The target is a TIGR02450 family Trp-rich protein from a Marinimicrobia bacterium.

Target sequence: MFDTYIFFLKSFINFNYKKANFIFNFRYMHNKYLNSKWTSVKKVKGWRHYQVRNVFKNKKELEIFAVCDKNIFFNVTFNEIRNENLWLPGWKEMD

Starting minibinder sequence: DKELEKAKKEYEKAAKELNKAEKELEDAGINNPKAIKKVDKAKKEMFKAQAKLIKVMIKLMKQQ

The predicted pose of the binder on its target:
């Protein structure tokens, strides 16, 4: 009986910890990246304005699409999108 | 005793399936509807297994 309580407590605590960690990571990726708007410094495949439609946490990649032509989409890494020489946050007008 | 061990094993299996579904969601992308559905289903099965384990423990305590 005592060993059964220890097993239950360990299992319950572990389950709640893993659930909380998953929810935190899911909310972080959703709030930071999903549906975020980006402008490429140089045209990519003919367009500058892109939007994130999926996040691949394990690959550390974003799937982005051209706002004006949703058939144009590709993955960029978190490092690439964070590179200010390549991508600017928001849909900006470029001269 | 056998009922308890069965419930414990079912809980452990459900926990493993939930972890697997969560990893699949992170690989398939957080906006993937099929992966989201698998995580939701695995969560329901995990809650069922946990509830069953609790019921078995309460039953054993009443037999004392």
């Amino acid at each position: 009986m005592f060993d059964t309580y220890i097993f239950f407590l360990k299992s319950f605590i572990n389950f709640n910890y893993k659930k909380a960690n998953f929810i935190f990571n899911f909310r972080y990726m959703h709030n930071k990246y999903l549906n975020s708007k980006w402008t490429s410094v140089k045209k990519v495949k003919g367009w500058r304005h892109y939007q994130v439609r999926n996040v691949f946490k394990n690959k550390k990649e974003l799937e982005i699409f051209a706002v004006c032509d949703k058939n144009i989409f590709f993955n960029v890494t978190f490092n690439e999108i964070r590179n200010e020489n390549l991508w600017l946050p928001g849909w900006k007008e470029m001269d | 005793d056998k009922e308890l061990e069965k419930a414990k094993k079912e809980y452990e299996k459900a926990a493993k399936e939930l972890n697997k579904a969560e990893k699949e969601l992170e690989d398939a992308g957080i906006n993937n509807p099929k992966a989201i559905k698998k995580v939701d289903k695995a969560k329901k099965e995990m809650f069922k297994a946990q509830a069953k384990l609790i019921k078995v423990m309460i039953k054993l305590m009443k037999q004392q």

Every structure and every change in binding described here comes from prediction, not measurement.

The first trial changes binder Ile30 to Arg and Gln50 to Ile. Ile30, in the loop between the binder's helices, nestles against target Phe26, Met29, His30 and Val55, with backbone hydrogen bonds to Asn54 and Val55. Gln50, in the second helix, touches target Phe12. The variant is predicted to bind worse and has no reliable pose. A charge probably suits Ile30's largely nonpolar site poorly, though either substitution could be responsible.

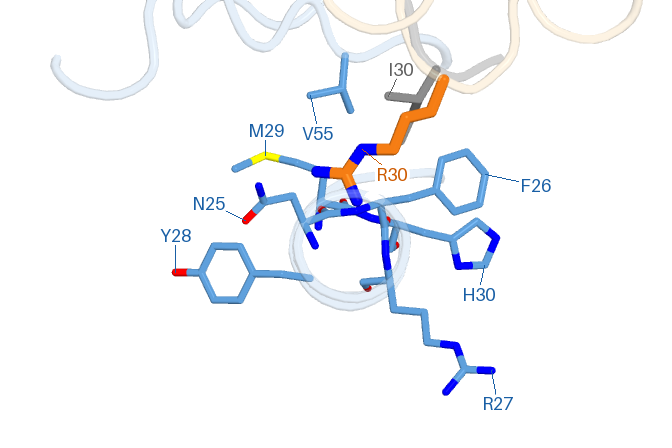
Ile30 (gray) to Arg (orange), overlaid on the earlier pose, with target residues including Phe26, Met29, His30 and Val55 in blue. Only one of the repeated predictions is pictured each time, with dashes for its possible hydrogen bonds; the text counts only contacts that most of the models share.

Next, Asp27 to Ala alters a residue late in the binder's first helix that hydrogen-bonds to target Asn58. The substitution is predicted to be harmful, and the binder's placement becomes uncertain. Alanine's side chain cannot make that bond, a plausible cause.

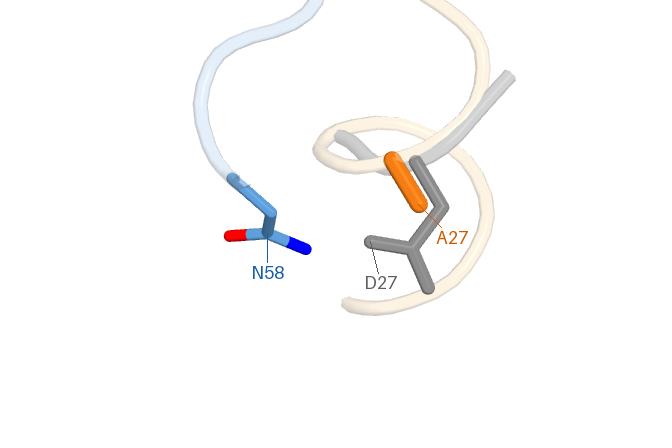
Asp27 to Ala, overlaid on the earlier pose beside target Asn58.

The third trial pairs Ala28 to Ser with Phe47 to Leu, one in each binder helix. Ala28 has a backbone hydrogen bond to target Asn54, while Phe47 grazes target Phe15. The pair is predicted to be harmless, without benefit, so the starting sequence remains the working design. Ser28 only brushes target Asn54 and Phe56, Leu47 has no lasting contact, and binder Gln64 leaves target Met1. The lost contacts may be peripheral.

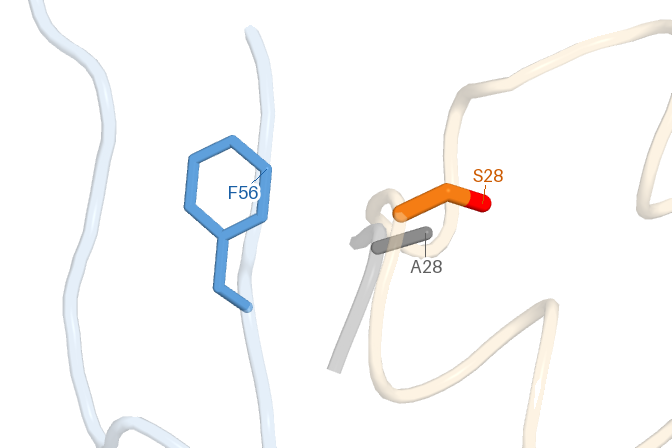
Ala28 to Ser beside target Phe56.

Glu26 to Asn, Gly29 to Leu and Met57 to Val come together. Binder Glu26 lies against target Phe22 and Lys57, bonding to the latter backbone to backbone. Gly29, in the loop, skims target Asn54, Val55 and Phe56, and Met57, in the second helix, meets target Tyr5 and Phe8. This variant is less likely to bind, by the model. No dependable pose emerges; lost packing and loop crowding are both possible causes.

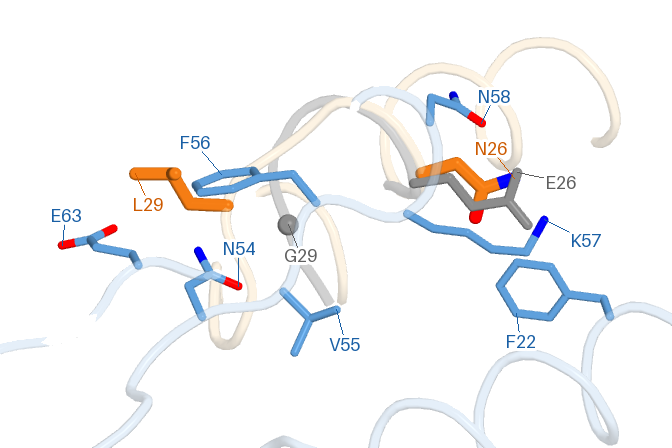
Glu26 to Asn and Gly29 to Leu, overlaid on the earlier pose near target Phe22 and Asn54 through Asn58.

The fifth trial combines Ile30 to Thr, at the loop's contact with target Phe26, Met29, His30 and Val55, and Met46 to Phe, where the second helix meets target Phe15. The modelled interface deteriorates, leaving no clear arrangement. Threonine offers less nonpolar surface and phenylalanine is bulkier than methionine, but their effects are not separated here.

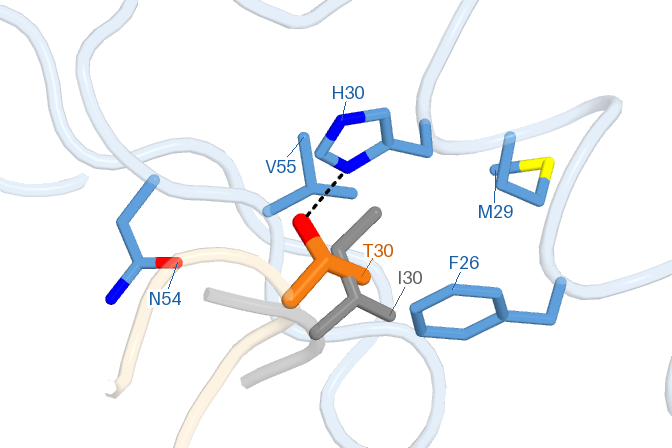
Ile30 to Thr among target Phe26, Met29, His30, Asn54 and Val55.

Gly29 to Asn is tried alone, where the binder's loop passes lightly over target Asn54, Val55 and Phe56. It is predicted to be harmful, and the binder cannot be placed reliably. The turn may need glycine's small size or backbone freedom, which leucine also lacks.

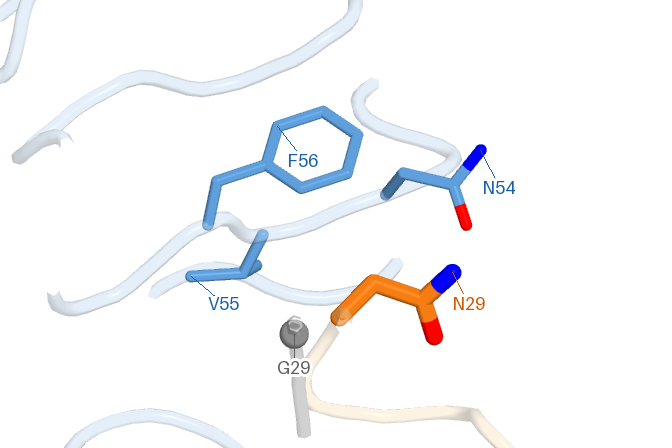
Gly29 to Asn beside target Asn54, Val55 and Phe56.

The seventh trial changes Asp27 to Glu, Asn31 to Asp and Lys43 to Pro. Binder Asp27 bonds to target Asn58, and Lys43 has no regular partner. Asn31, in the loop, touches target Leu34, hydrogen-bonds to the backbone of Arg53 and has a backbone bond to Asn54. The result is predicted to bind worse, with its pose unresolved. Proline could disrupt the second helix, or the other substitutions could upset the hydrogen bonds.

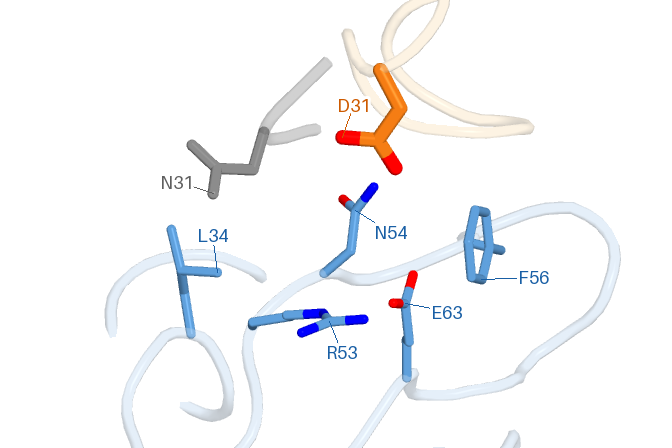
Asn31 to Asp, overlaid on the earlier pose near target Leu34, Arg53 and Asn54.

Asp27 to Phe returns to the binder's hydrogen bond with target Asn58. By the model, this variant is less likely to bind, and its position is uncertain. Together with the alanine result, this suggests that the site needs a polar partner more than any particular bulk.

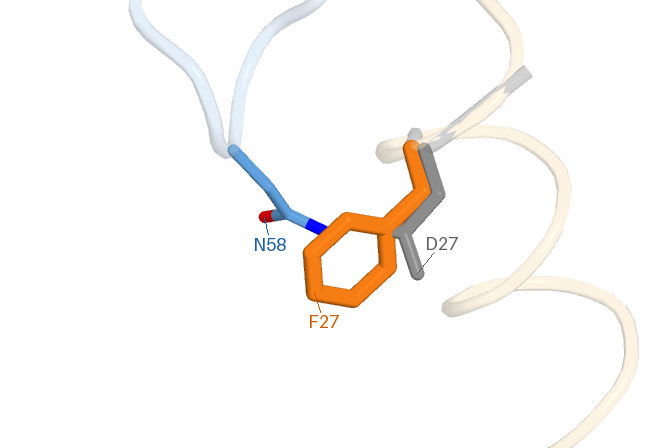
Asp27 to Phe, overlaid on the earlier pose beside target Asn58.

The ninth trial is Tyr11 to Trp, in the first helix. The tyrosine rests on target Ser11 and hydrogen-bonds to its backbone. The variant is predicted to bind far better and becomes the working design. Trp11 lies against target Phe8, Phe12 and Phe15, while binder Leu18 loses contact with Phe15. Burying a larger ring among these aromatics probably outweighs the lost hydrogen bond.

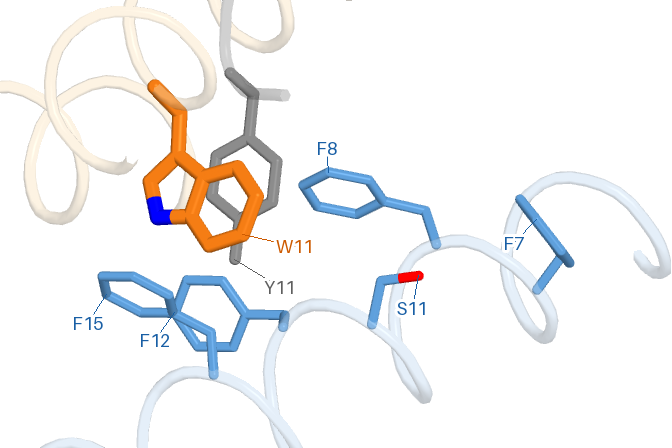
Tyr11 to Trp among target Phe7, Phe8, Ser11, Phe12 and Phe15.

Glu22 to Ile, Asp27 to Gln and Met61 to Phe follow. Binder Glu22, in the first helix, now touches target Phe22 and forms a salt bridge with Lys19. Asp27 bonds to target Asn58, and Met61, late in the second helix, meets target Tyr5. The modelled interface deteriorates sharply, with no trustworthy pose. Isoleucine cannot keep the salt bridge, although any of the three substitutions may contribute.

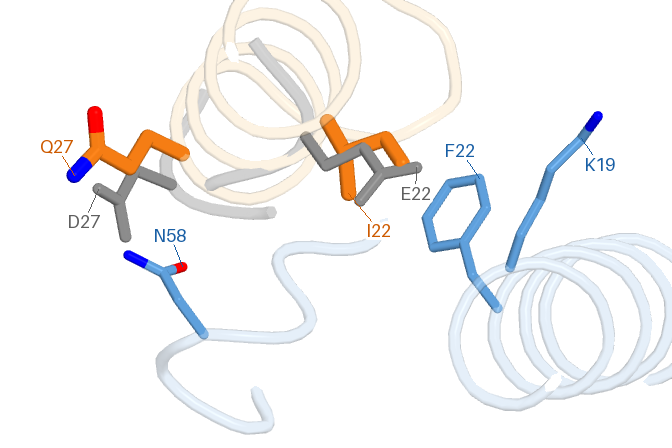
Glu22 to Ile and Asp27 to Gln near target Lys19, Phe22 and Asn58.

The eleventh trial changes Lys23 to Glu and Glu26 to Leu in the first helix. Lys23 scarcely reaches target Asn58; Glu26 contacts target Phe22 and Lys57, with a salt bridge and a backbone bond to the lysine. The pair is predicted to be helpful and is carried forward. Glu23 hydrogen-bonds to target Asn58, and Leu26 keeps the backbone bond while fitting against target Phe22, Lys57 and Asn58. The new bond, the nonpolar packing or both apparently more than repay the lost salt bridge.

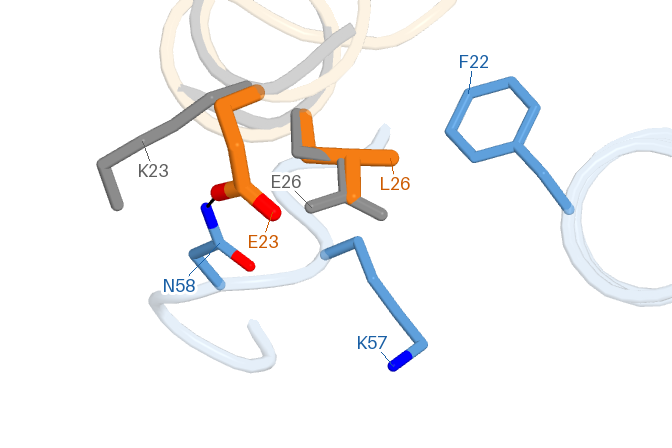
Glu26 to Leu and Lys23 to Glu near target Phe22, Lys57 and Asn58.

Ile30 to Thr now appears alone, at the loop position enclosed by target Phe26, Met29, His30 and Val55. The variant is predicted to bind far worse. Thr30 retains both backbone bonds and adds a hydrogen bond to target His30, but loses Met29. Nonpolar filling seems to matter more here than an extra polar contact, consistent with the arginine trial.

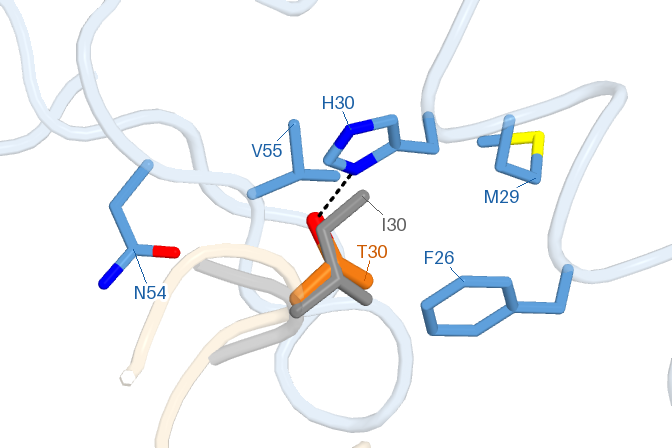
Ile30 to Thr with target Phe26, Met29, His30, Asn54 and Val55.

The thirteenth trial changes Leu18 to Arg, Asn19 to Asp and Asn31 to Asp. In the binder's first helix, Leu18 touches target Lys19 and Asn19 hydrogen-bonds to it; binder Asn31 engages target Leu34, Arg53 and Asn54. This combination is much less likely to bind, by the model, and yields no convincing pose. Arginine may repel the lysine. Asp31 has now featured in two unfavorable variants, but never alone.

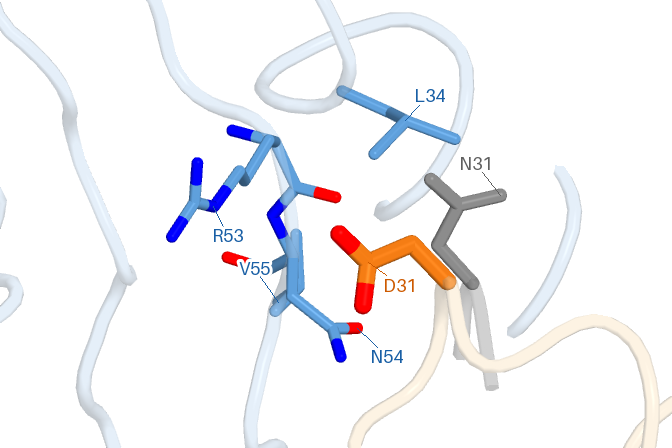
Asn31 to Asp, overlaid on the earlier pose near target Leu34, Arg53, Asn54 and Val55.

Next come Ala15 to Lys, Lys43 to Ser and Met46 to Gln. Binder Ala15 and Met46 touch target Phe15 from different helices, while Lys43 makes no persistent contact. The modelled interface improves, and all three enter the working design. Lys15 and Gln46 still meet target Phe15, and Ser43 remains unengaged. Binder Leu18 regains target Phe15, while binder Trp11 trades target Phe8 and Phe15 for Ser11. Repacking around Phe15 may explain the gain, though this trial credits no single substitution.

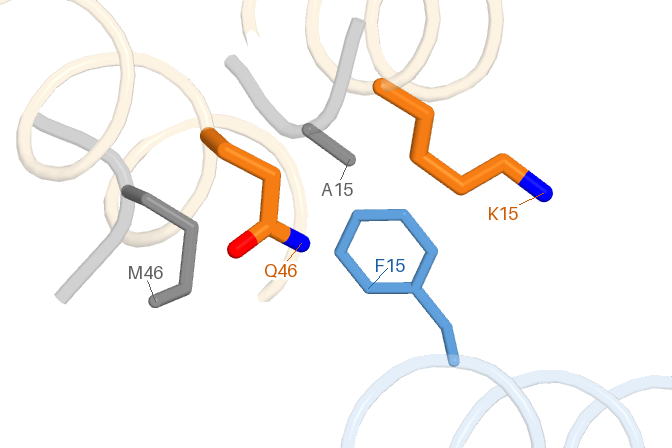
Ala15 to Lys and Met46 to Gln beside target Phe15.

The fifteenth trial is Lys8 to Arg, early in the first helix, where the lysine lies against target Phe8. The variant is predicted to bind better and is kept. Arg8 holds the same contact, and binder Leu4 now reaches Phe8 too. Arginine's flat, charged end may suit the aromatic ring.

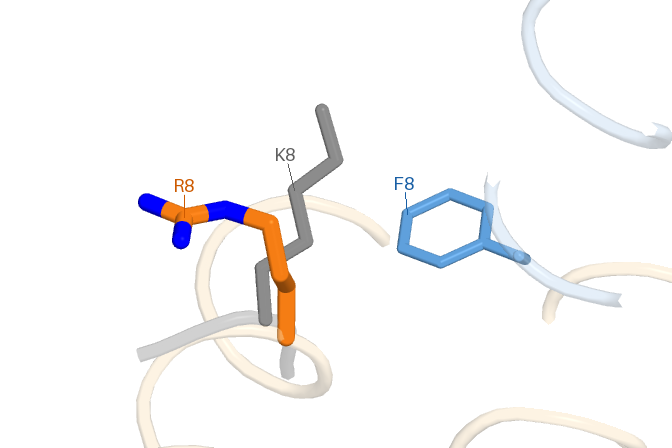
Lys8 to Arg beside target Phe8.

Lys15 to Ala restores the binder's original residue at a contact with target Phe15. The reversal is predicted to be harmful, so lysine stays. Alanine still touches the ring, while binder Leu26 loses target Asn58. Lysine thus appears to contribute in its own right, perhaps because its longer chain covers more of the ring.

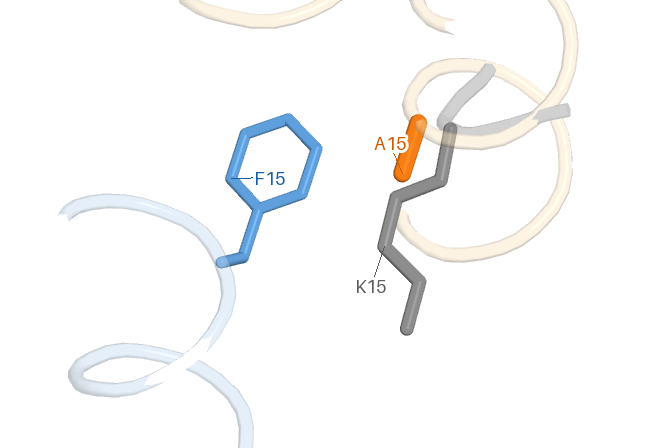
Lys15 to Ala beside target Phe15.

Leu18 to Trp enlarges a first-helix residue that touches target Phe15 and Lys19. The modelled interface deteriorates. Trp18 keeps both partners, but binder Leu26 loses target Asn58, and binder Gln50 loses its hydrogen bond to target Asn16. The larger ring may shift how the helices sit.

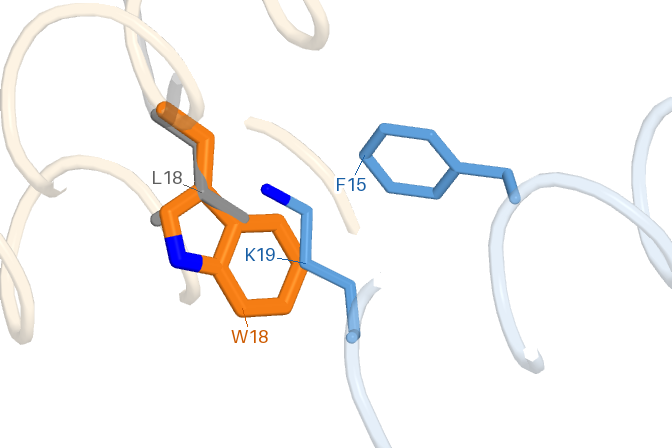
Leu18 to Trp near target Phe15 and Lys19.

The best design is the working design from the fifteenth trial, predicted to bind far better than the start and with a confidently modelled interface. It carries Lys8 to Arg, Tyr11 to Trp, Ala15 to Lys, Lys23 to Glu, Glu26 to Leu, Lys43 to Ser and Met46 to Gln.

Final sequence: DKELEKARKEWEKAKKELNKAEEELLDAGINNPKAIKKVDKASKEQFKAQAKLIKVMIKLMKQQ

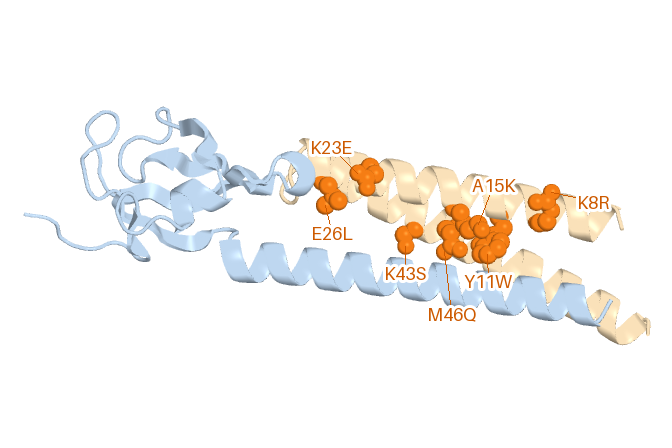
The final complex, with the target pale blue, the binder pale orange and side chains that differ from the start as orange spheres.

The predictions favor a binder that covers the target's aromatic helical face. Binder Trp11 gives the clearest gain and ends up against target Ser11 and Phe12. Long basic side chains, Arg8 and Lys15, suit target Phe8 and Phe15 respectively, and binder position 18 prefers leucine to tryptophan. Binder Leu53, Ile54, Met57 and Met61 add nonpolar cover over target Tyr5, Phe8 and Phe12, though none is tested alone.

Around the loop, the predictions favor nonpolar Ile30, glycine at 29 and Asp27 as a hydrogen-bond partner for target Asn58. Combined substitutions give less direct support for binder Glu22 opposite target Lys19, Glu23 with Leu26 near target Asn58, and Asn31 against the target's strand. They argue against polar or charged residues at binder position 30, larger residues at 29, nonpolar replacements at 27 and extra bulk at 18.